Editing a minibinder against ribosomal protein S17

The target is S17, a protein of the 30S ribosomal subunit, from Mycoplasma. The site considered here lies mostly along its beta strands, where arginines and lysines mingle with hydrophobic side chains.

Target sequence: MEGEGQVRRAKVLTGQVIAVRPKTIVVRIRRIYRIPKYGKLKIKYKKCHAHDERNIAKIGETVSIRATRARSALKRWSLIVPNSEVSSSK

The binder is a helical miniprotein of 93 residues, and at the outset the model cannot place it reliably on the target.

Starting sequence: SAREEFLEAMIEKLADDFWDRFFEAVRKGDLRPFARLRRRYGGSSAFRRAYRRFERKYRRLRAAGLSADEMIIRLMPSADEILNAIVRIELNQ

Co-folded model of the target and the binder:
């Protein structure tokens, strides 16, 4: 009798696209942490590589990404496409 | 690539400088730390819109008497919109 793993909700992060490659975007994600000794806040960024199957994300855009199964050593995220977004309107 | 590494380093420096000015503005209780950024990027409508939204919230929260830490947490999303506008300008230059 085995315990099955709990299904966890995929983590969603929001950040800015800083590089675009074929089917892949690099998103910078804000991290906030407190320096324990002084209680000061620090802000640092990390890079997340996300899959963008249709290459719809552009450099400079703010996007959301969801944790997924690893597609490669670095690519463990997927772009969340807005519900109605198939093309931008102007 | 070397170009990508250069751009990433530039973005990191822009972000560090921006957040230093943000923390200073909250600590000092005025927006003068942003003056040079406004001169440099004030020609962008995206920058101006993000800055205006941030400025309104900054003044409201200050009038409400929040602590610096409370202000930092609540203002951070709107401040990040300004930084994102700056980064977009620099990446698309």
């Amino acid at each position: 009798m085995e315990g099955e793993g709990q299904v966890r909700r995929a983590k969603v992060l929001t950040g800015q696209v800083i590089a675009v490659r074929p089917k892949t975007i690099v998103v910078r994600i804000r991290r906030i942490y407190r320096i324990p000794k002084y209680g000061k806040l620090k802000i640092k960024y990390k890079k997340c590589h996300a899959h963008d199957e249709r290459n719809i994300a552009k450099i400079g855009e703010t996007v959301s990404i969801r944790a997924t199964r690893a597609r490669s050593a670095l690519k463990r995220w997927s772009l969340i496409v807005p519900n109605s977004e198939v093309s931008s309107s102007k | 690539s070397a170009r990508e590494e250069f751009l990433e380093a530039m973005i990191e420096k822009l972000a560090d400088d921006f957040w230093d000015r943000f923390f200073e503005a909250v600590r000092k209780g005025d927006l003068r730390p942003f003056a040079r950024l406004r001169r440099r990027y004030g020609g962008s409508s995206a920058f101006r819109r993000a800055y205006r939204r941030f400025e309104r919230k900054y003044r409201r929260l200050r009038a409400a008497g929040l602590s610096a830490d409370e202000m930092i947490i609540r203002l951070m999303p709107s401040a990040d919109e300004i930084l994102n506008a700056i980064v977009r300008i620099e990446l698309n230059q």

Every structure and every effect on binding described here comes from computation rather than measurement. In each trial a script edits the working design, the best binder so far, and the result is compared with that design. All edits are in the binder.

Trial 1 makes Ile11→Glu, Trp19→Ile and Phe23→Tyr, and the modelled interaction gets weaker. Neither version has a dependable placement, so contacts cannot explain why these helix 1 edits fare worse. The starting sequence remains the working design.

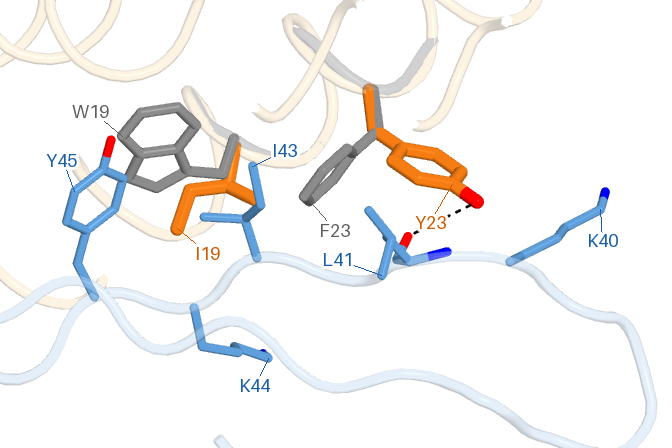
Trp19→Ile and Phe23→Tyr are overlaid, with old side chains gray, new ones orange, and target residues, including Leu41, Ile43 and Tyr45, blue. These views use one predicted model apiece and draw its polar contacts as dashes; some don't hold up in repeat predictions, and the text doesn't count them.

Trial 2 pairs Glu4→Phe in helix 1 with Arg88→Asn in helix 4, and predicted binding is about the same. Removing these charges leaves the binder's position unresolved, and the edits are not kept.

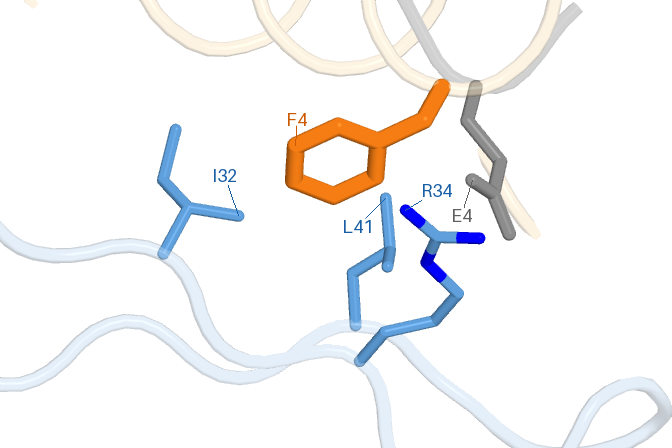
Glu4→Phe is overlaid near target Ile32, Arg34 and Leu41.

In trial 3, Asp80→Glu, Asn84→Asp and Asn92→Met make the design less likely to bind, by the model. Helix 4 gains negative charge and a hydrophobic side chain near its end, but there is no trustworthy interface to interpret. The edits are dropped.

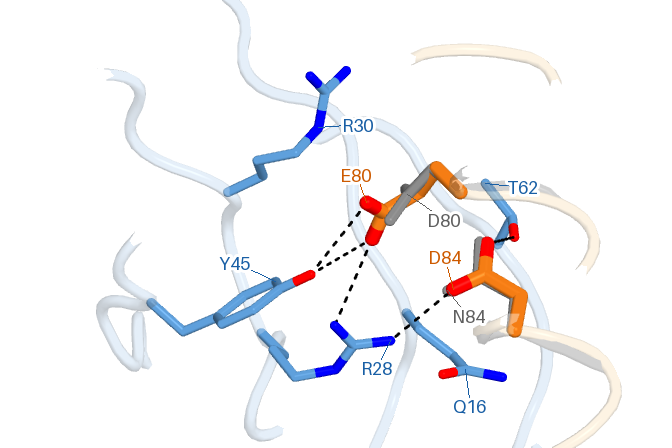
Asn84→Asp and Asp80→Glu appear with target Gln16, Arg28 and Arg30.

With Ile11→Gln and Asp69→Met in trial 4, the modelled interaction weakens. Helix 1 becomes more polar and helix 4 less so, but the placement is still too uncertain to suggest a cause. The working design stays as it is.

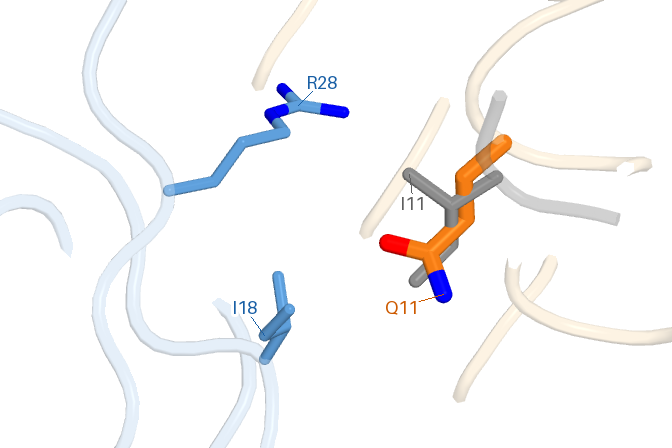
Ile11→Gln is shown beside target Ile18 and Arg28.

Trial 5 introduces Glu70→Asp and Met76→Ala in helix 4, and the modelled interaction gets much stronger. The binder now has a defined position, with helices 1 and 4 against the target's strands. Asp70 makes no lasting contact, and Ala76 only grazes target Arg30 and Ile43. Since the new side chains add so little, a plausible inference is that the long methionine obstructs the fit, although the edits are not tested separately. Both enter the working design.

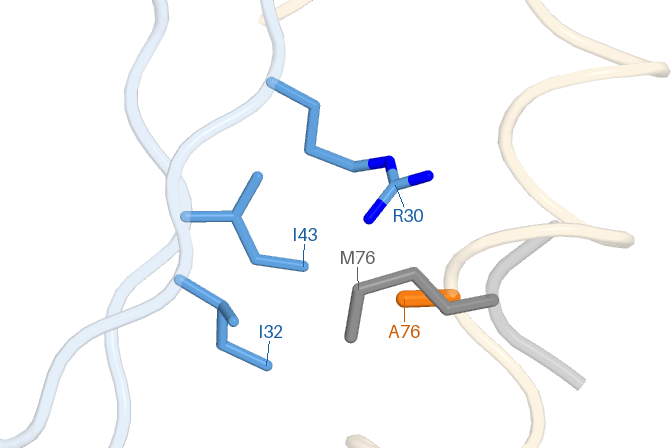
Met76→Ala is shown with target Arg30, Ile32 and Ile43.

Trial 6 tries Ile11→Val, Leu83→Trp and Val87→Tyr, leaving the binder far less likely to bind, by the model. In the working design these positions rest against target Ile18, Tyr45 and Gln16, respectively, whereas the variant has no reliable placement. The large aromatic rings may crowd the interface, or the shorter valine may fall short of its partner. None is kept.

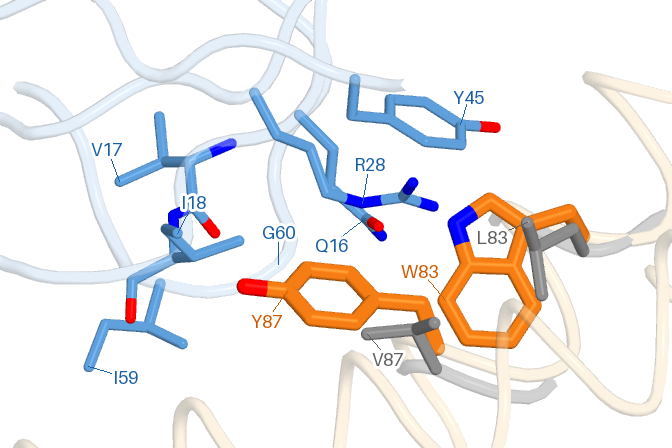
Val87→Tyr and Leu83→Trp are overlaid near target Gln16, Arg28 and Tyr45.

Asp80→Asn and Asn84→Asp, in trial 7, greatly weaken the modelled interaction. Binder Asp80 forms a salt bridge with target Arg30 and a hydrogen bond to Tyr45, while binder Asn84 hydrogen-bonds to target Gln16 and Arg28. The swap preserves net charge yet loses the defined fit, suggesting that the exact location of the acid and the amide matters. It is discarded.

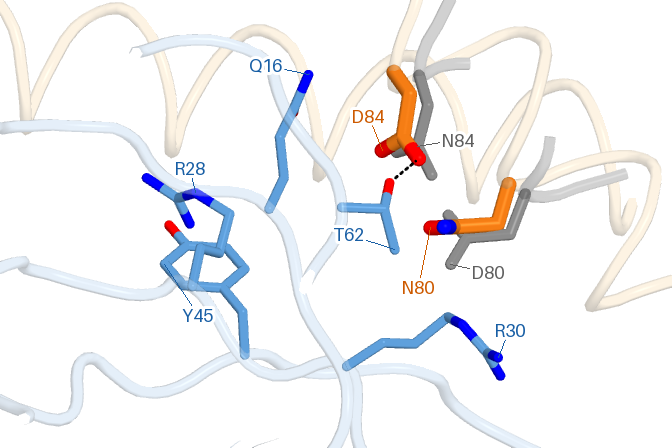
Asn84→Asp and Asp80→Asn are drawn with target Gln16, Arg28, Arg30 and Tyr45.

Trial 8 combines Asp69→Trp with Asn84→Ser, and binding becomes much less likely in the model. Asp69 lies against target Leu41 and pairs with Arg34, but the variant's contacts cannot be assigned. Tryptophan may be too bulky there, and serine may be too short to reproduce the hydrogen bonding of Asn84. The working design is unchanged.

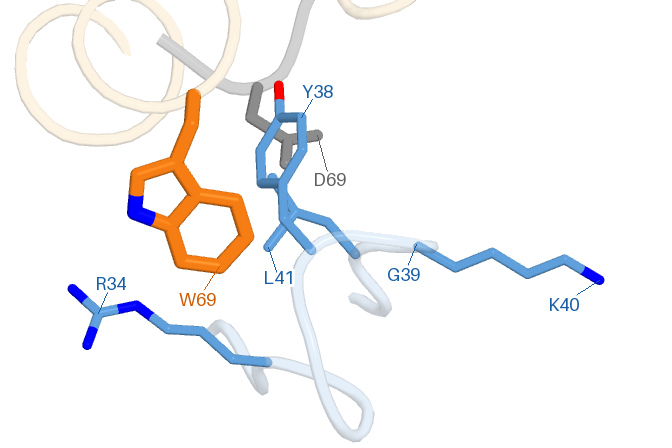
Asp69→Trp appears beside target Arg34, Gly39 and Leu41.

In trial 9, Ala2→Leu and Ala76→Met make the modelled interaction far weaker. Ala2 has no regular partner on the target, while Ala76 sits just within reach of target Arg30 and Ile43. The placement becomes uncertain as methionine returns, which supports the idea that position 76 needs to be small, though Leu2 could also contribute. Both alanines stay.

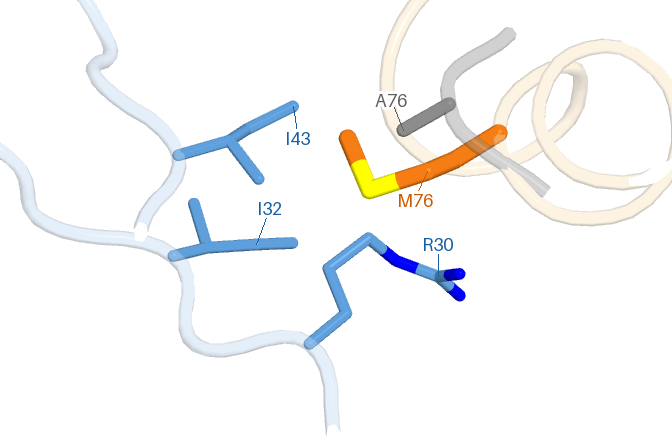
Ala76→Met is shown with target Arg30, Ile32 and Ile43.

Trial 10 puts Ala15→Pro and Phe23→Ser into helix 1, and the modelled interaction gets weaker. Pro15 rests on target Arg28 and Tyr45, where alanine only brushes Tyr45. However, Ser23 scarcely reaches target Ile43, which phenylalanine covers, and binder Glu8 loses its salt bridge to target Lys47. The added contact probably cannot repay the lost hydrophobic packing or proline's tendency to distort a helix. Neither edit is retained.

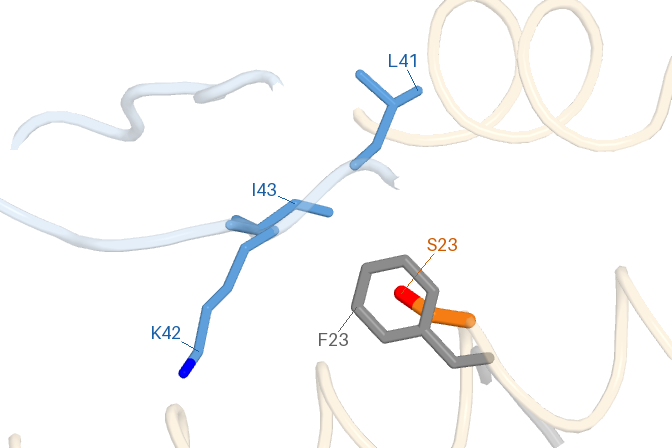
Phe23→Ser is drawn near target Leu41, Lys42 and Ile43.

After Ile73→Leu and Leu91→Ala in trial 11, the design is much less likely to bind, by the model. The original side chains meet target Leu41 and Ile59, respectively, and the variant has no settled position. Leucine preserves size and hydrophobicity at 73, whereas alanine removes most of the side chain at 91, making that the likelier cause. The pair is set aside.

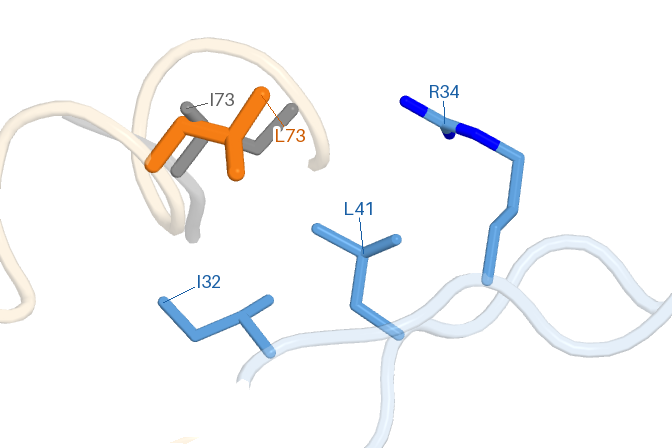
Ile73→Leu appears with target Ile32, Arg34 and Leu41.

Trial 12 makes Ile11→Thr and Asp20→Asn, and the modelled interaction weakens sharply. Ile11 sits against target Ile18, while Asp20 has no persistent contact. A smaller, polar threonine is a poor partner for isoleucine, which may be why the binder can no longer be placed with confidence. The edits are dropped.

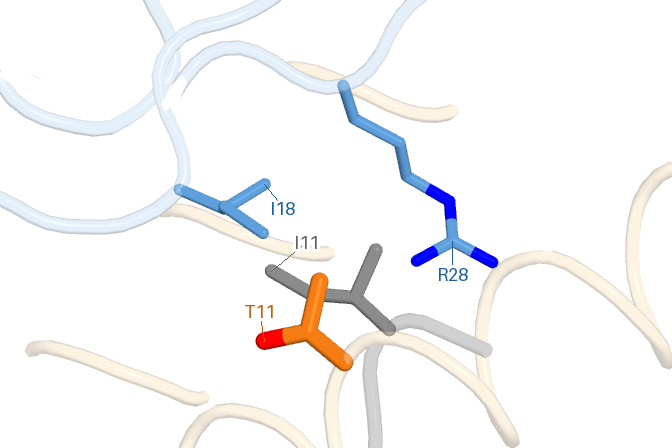
Ile11→Thr is shown beside target Ile18 and Arg28.

Phe22→Met and Leu91→Phe follow in trial 13, giving a far weaker modelled interaction. Phe22 does not consistently touch the target in the working design, but Leu91 meets Ile59 in a target loop. The variant's position is unclear. A rigid ring may fit poorly at 91, or methionine at 22 may disturb the binder's own packing. Neither carries forward.

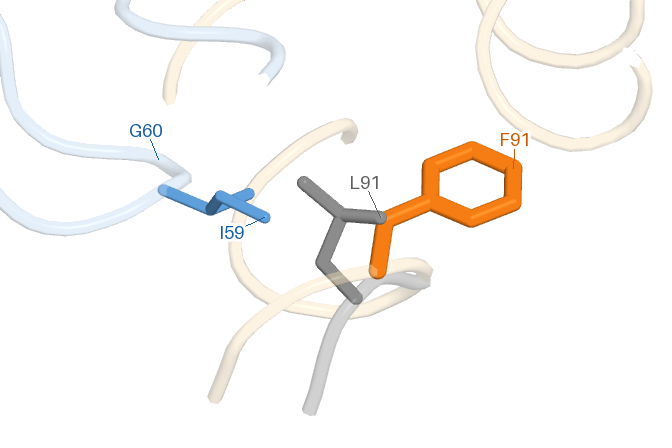
Leu91→Phe is overlaid near target Ile59 and Gly60.

Trial 14 tests Ile73→Ala with Leu83→Lys, and the model finds binding far less likely. The old residues make hydrophobic contacts with target Leu41 and Tyr45, and no clear arrangement replaces them. Alanine could leave a gap, while lysine brings positive charge toward an already basic surface. The working design stands.

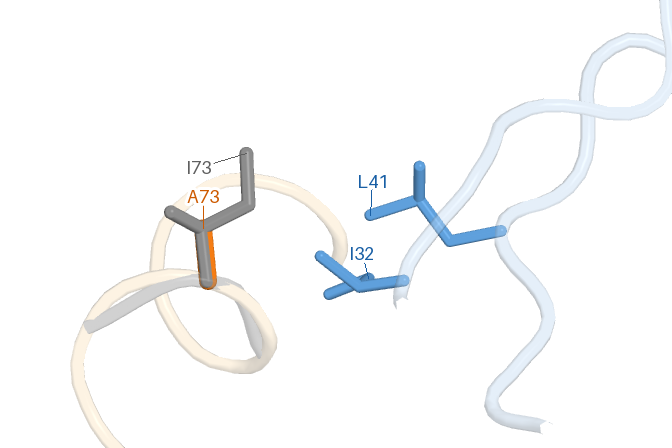
Ile73→Ala is overlaid beside target Ile32 and Leu41.

In trial 15, Glu8→Met and Ile72→Trp weaken the modelled interaction by a wide margin. Glu8 forms a salt bridge with target Lys47, and binder Ile72 nestles against target Leu41. Methionine cannot pair with a charge and tryptophan needs more room, so either could explain the loss of a defined fit. Both are rejected.

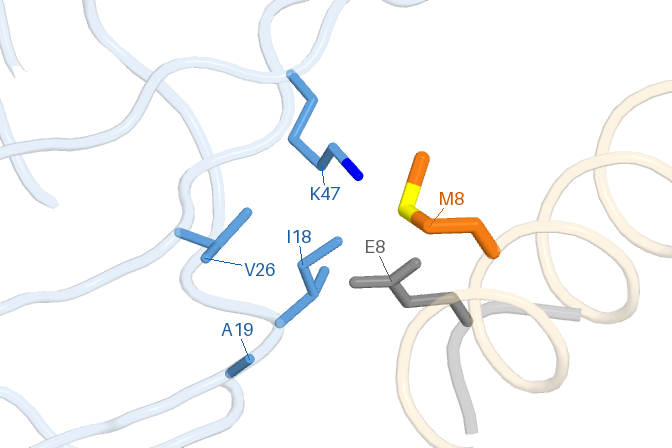
Glu8→Met is drawn with target Ile18, Val26 and Lys47.

Trial 16 brings Ala15→Phe and Asp80→Ser, and the design is much less likely to bind, by the model. Ala15 lightly touches target Tyr45, where a phenyl ring may not fit, and serine cannot keep the salt bridge from Asp80 to target Arg30. With the variant's placement uncertain, both explanations remain open. The edits are not kept.

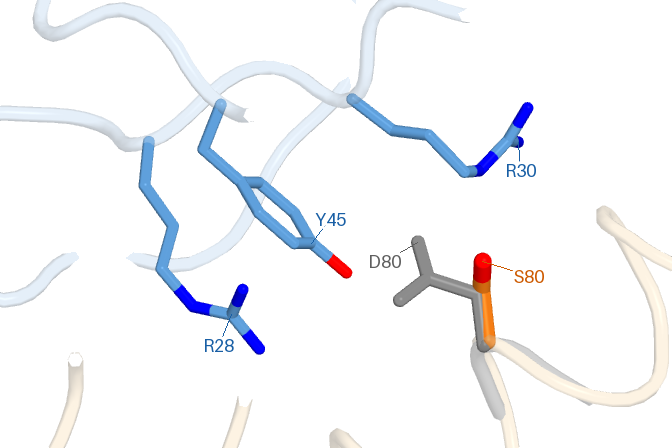
Asp80→Ser is overlaid near target Arg28, Arg30 and Tyr45.

With Glu5→Asp and Asp69→Asn in trial 17, the modelled interaction gets stronger. Position 5 has no stable contact before or after. Position 69 stays against target Leu41 but trades its salt bridge with Arg34 for a hydrogen bond to the backbone of target Gly39. An amide can donate a hydrogen bond where a carboxylate cannot, which may suit this spot better, though Asp5 could contribute indirectly. Both edits join the working design.

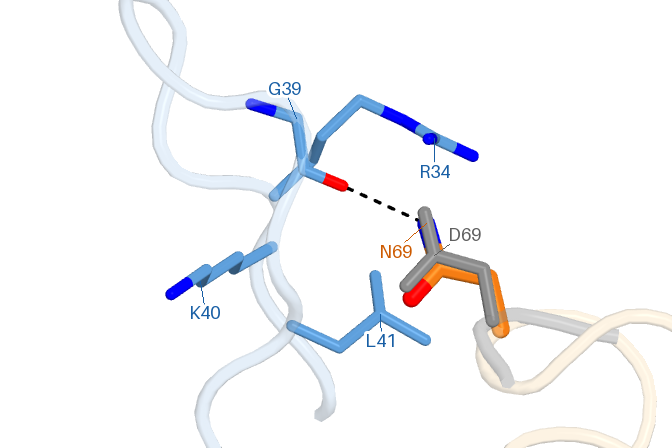
Asp69→Asn appears with target Arg34, Gly39 and Leu41.

Trial 18 combines Glu4→Ala, Phe23→Val and Ile73→Leu, making the design more likely to bind, by the model. Ala4 gives up a salt bridge with target Arg21. Val23 keeps the contact with target Ile43, and Leu73 reaches target Ile32 as well as Leu41. Contacts also shift around target Tyr45: binder Glu12 and Ala15 now lie against it and Asp16 hydrogen-bonds to its backbone, while binder Trp19 and Asp80 lose their hydrogen bonds to it and Leu83 loses its packing there. This suggests that the helices settle a little differently, but no single edit can be credited. All three are kept.

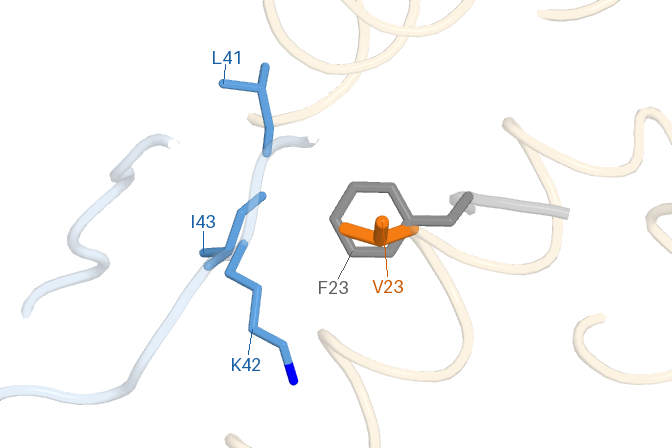
Phe23→Val is shown with target Leu41, Lys42 and Ile43.

The design from trial 18 is the best overall, with a confidently modelled interface and far stronger predicted binding than the start. It carries Glu4→Ala, Glu5→Asp, Phe23→Val, Asp69→Asn, Glu70→Asp, Ile73→Leu and Met76→Ala.

Final sequence: SARADFLEAMIEKLADDFWDRFVEAVRKGDLRPFARLRRRYGGSSAFRRAYRRFERKYRRLRAAGLSANDMILRLAPSADEILNAIVRIELNQ

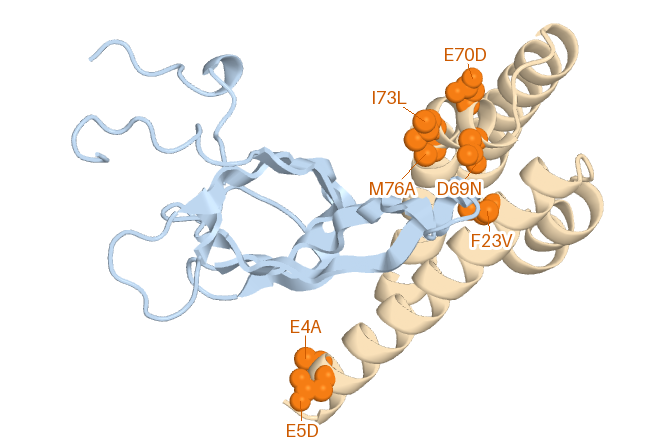
The final complex has the target in pale blue, the binder in pale orange, and side chains that differ from the start as orange spheres.

For this target, the predictions favor two helices that cover the hydrophobic side chains of the site. On helix 1, binder Ile11 meets target Ile18, a small Ala15 meets target Tyr45, and binder Trp19, Phe22 and Val23 gather around target Ile43. On helix 4, medium-sized aliphatic residues suit positions 72 and 73 at target Leu41, 83 at Arg28, 87 at Gln16 and 91 at Ile59. Position 76 appears to do best when small.

Around this packing, the predictions favor well-placed acids and amides. Binder Glu8 pairs with target Arg21 and Lys47, and binder Asp80 with target Arg28 and Arg30. Asparagine suits position 69, by the backbone of target Gly39, and position 84, by target Gln16 and Arg28. Despite the basic surface, not every salt bridge is needed, since those from binder positions 4 and 69 disappear in designs that improve.

The predictions disfavor methionine at 76, polar replacements at 11, 23 and 83, loss of the acid at 8 or 80, replacement of Asn84, proline at 15, alanine at 73 or 91, and new aromatic rings at 15, 69, 72, 83, 87 or 91. Each of these is tested alongside other edits, so the broad pattern is firmer than the verdict on any one substitution.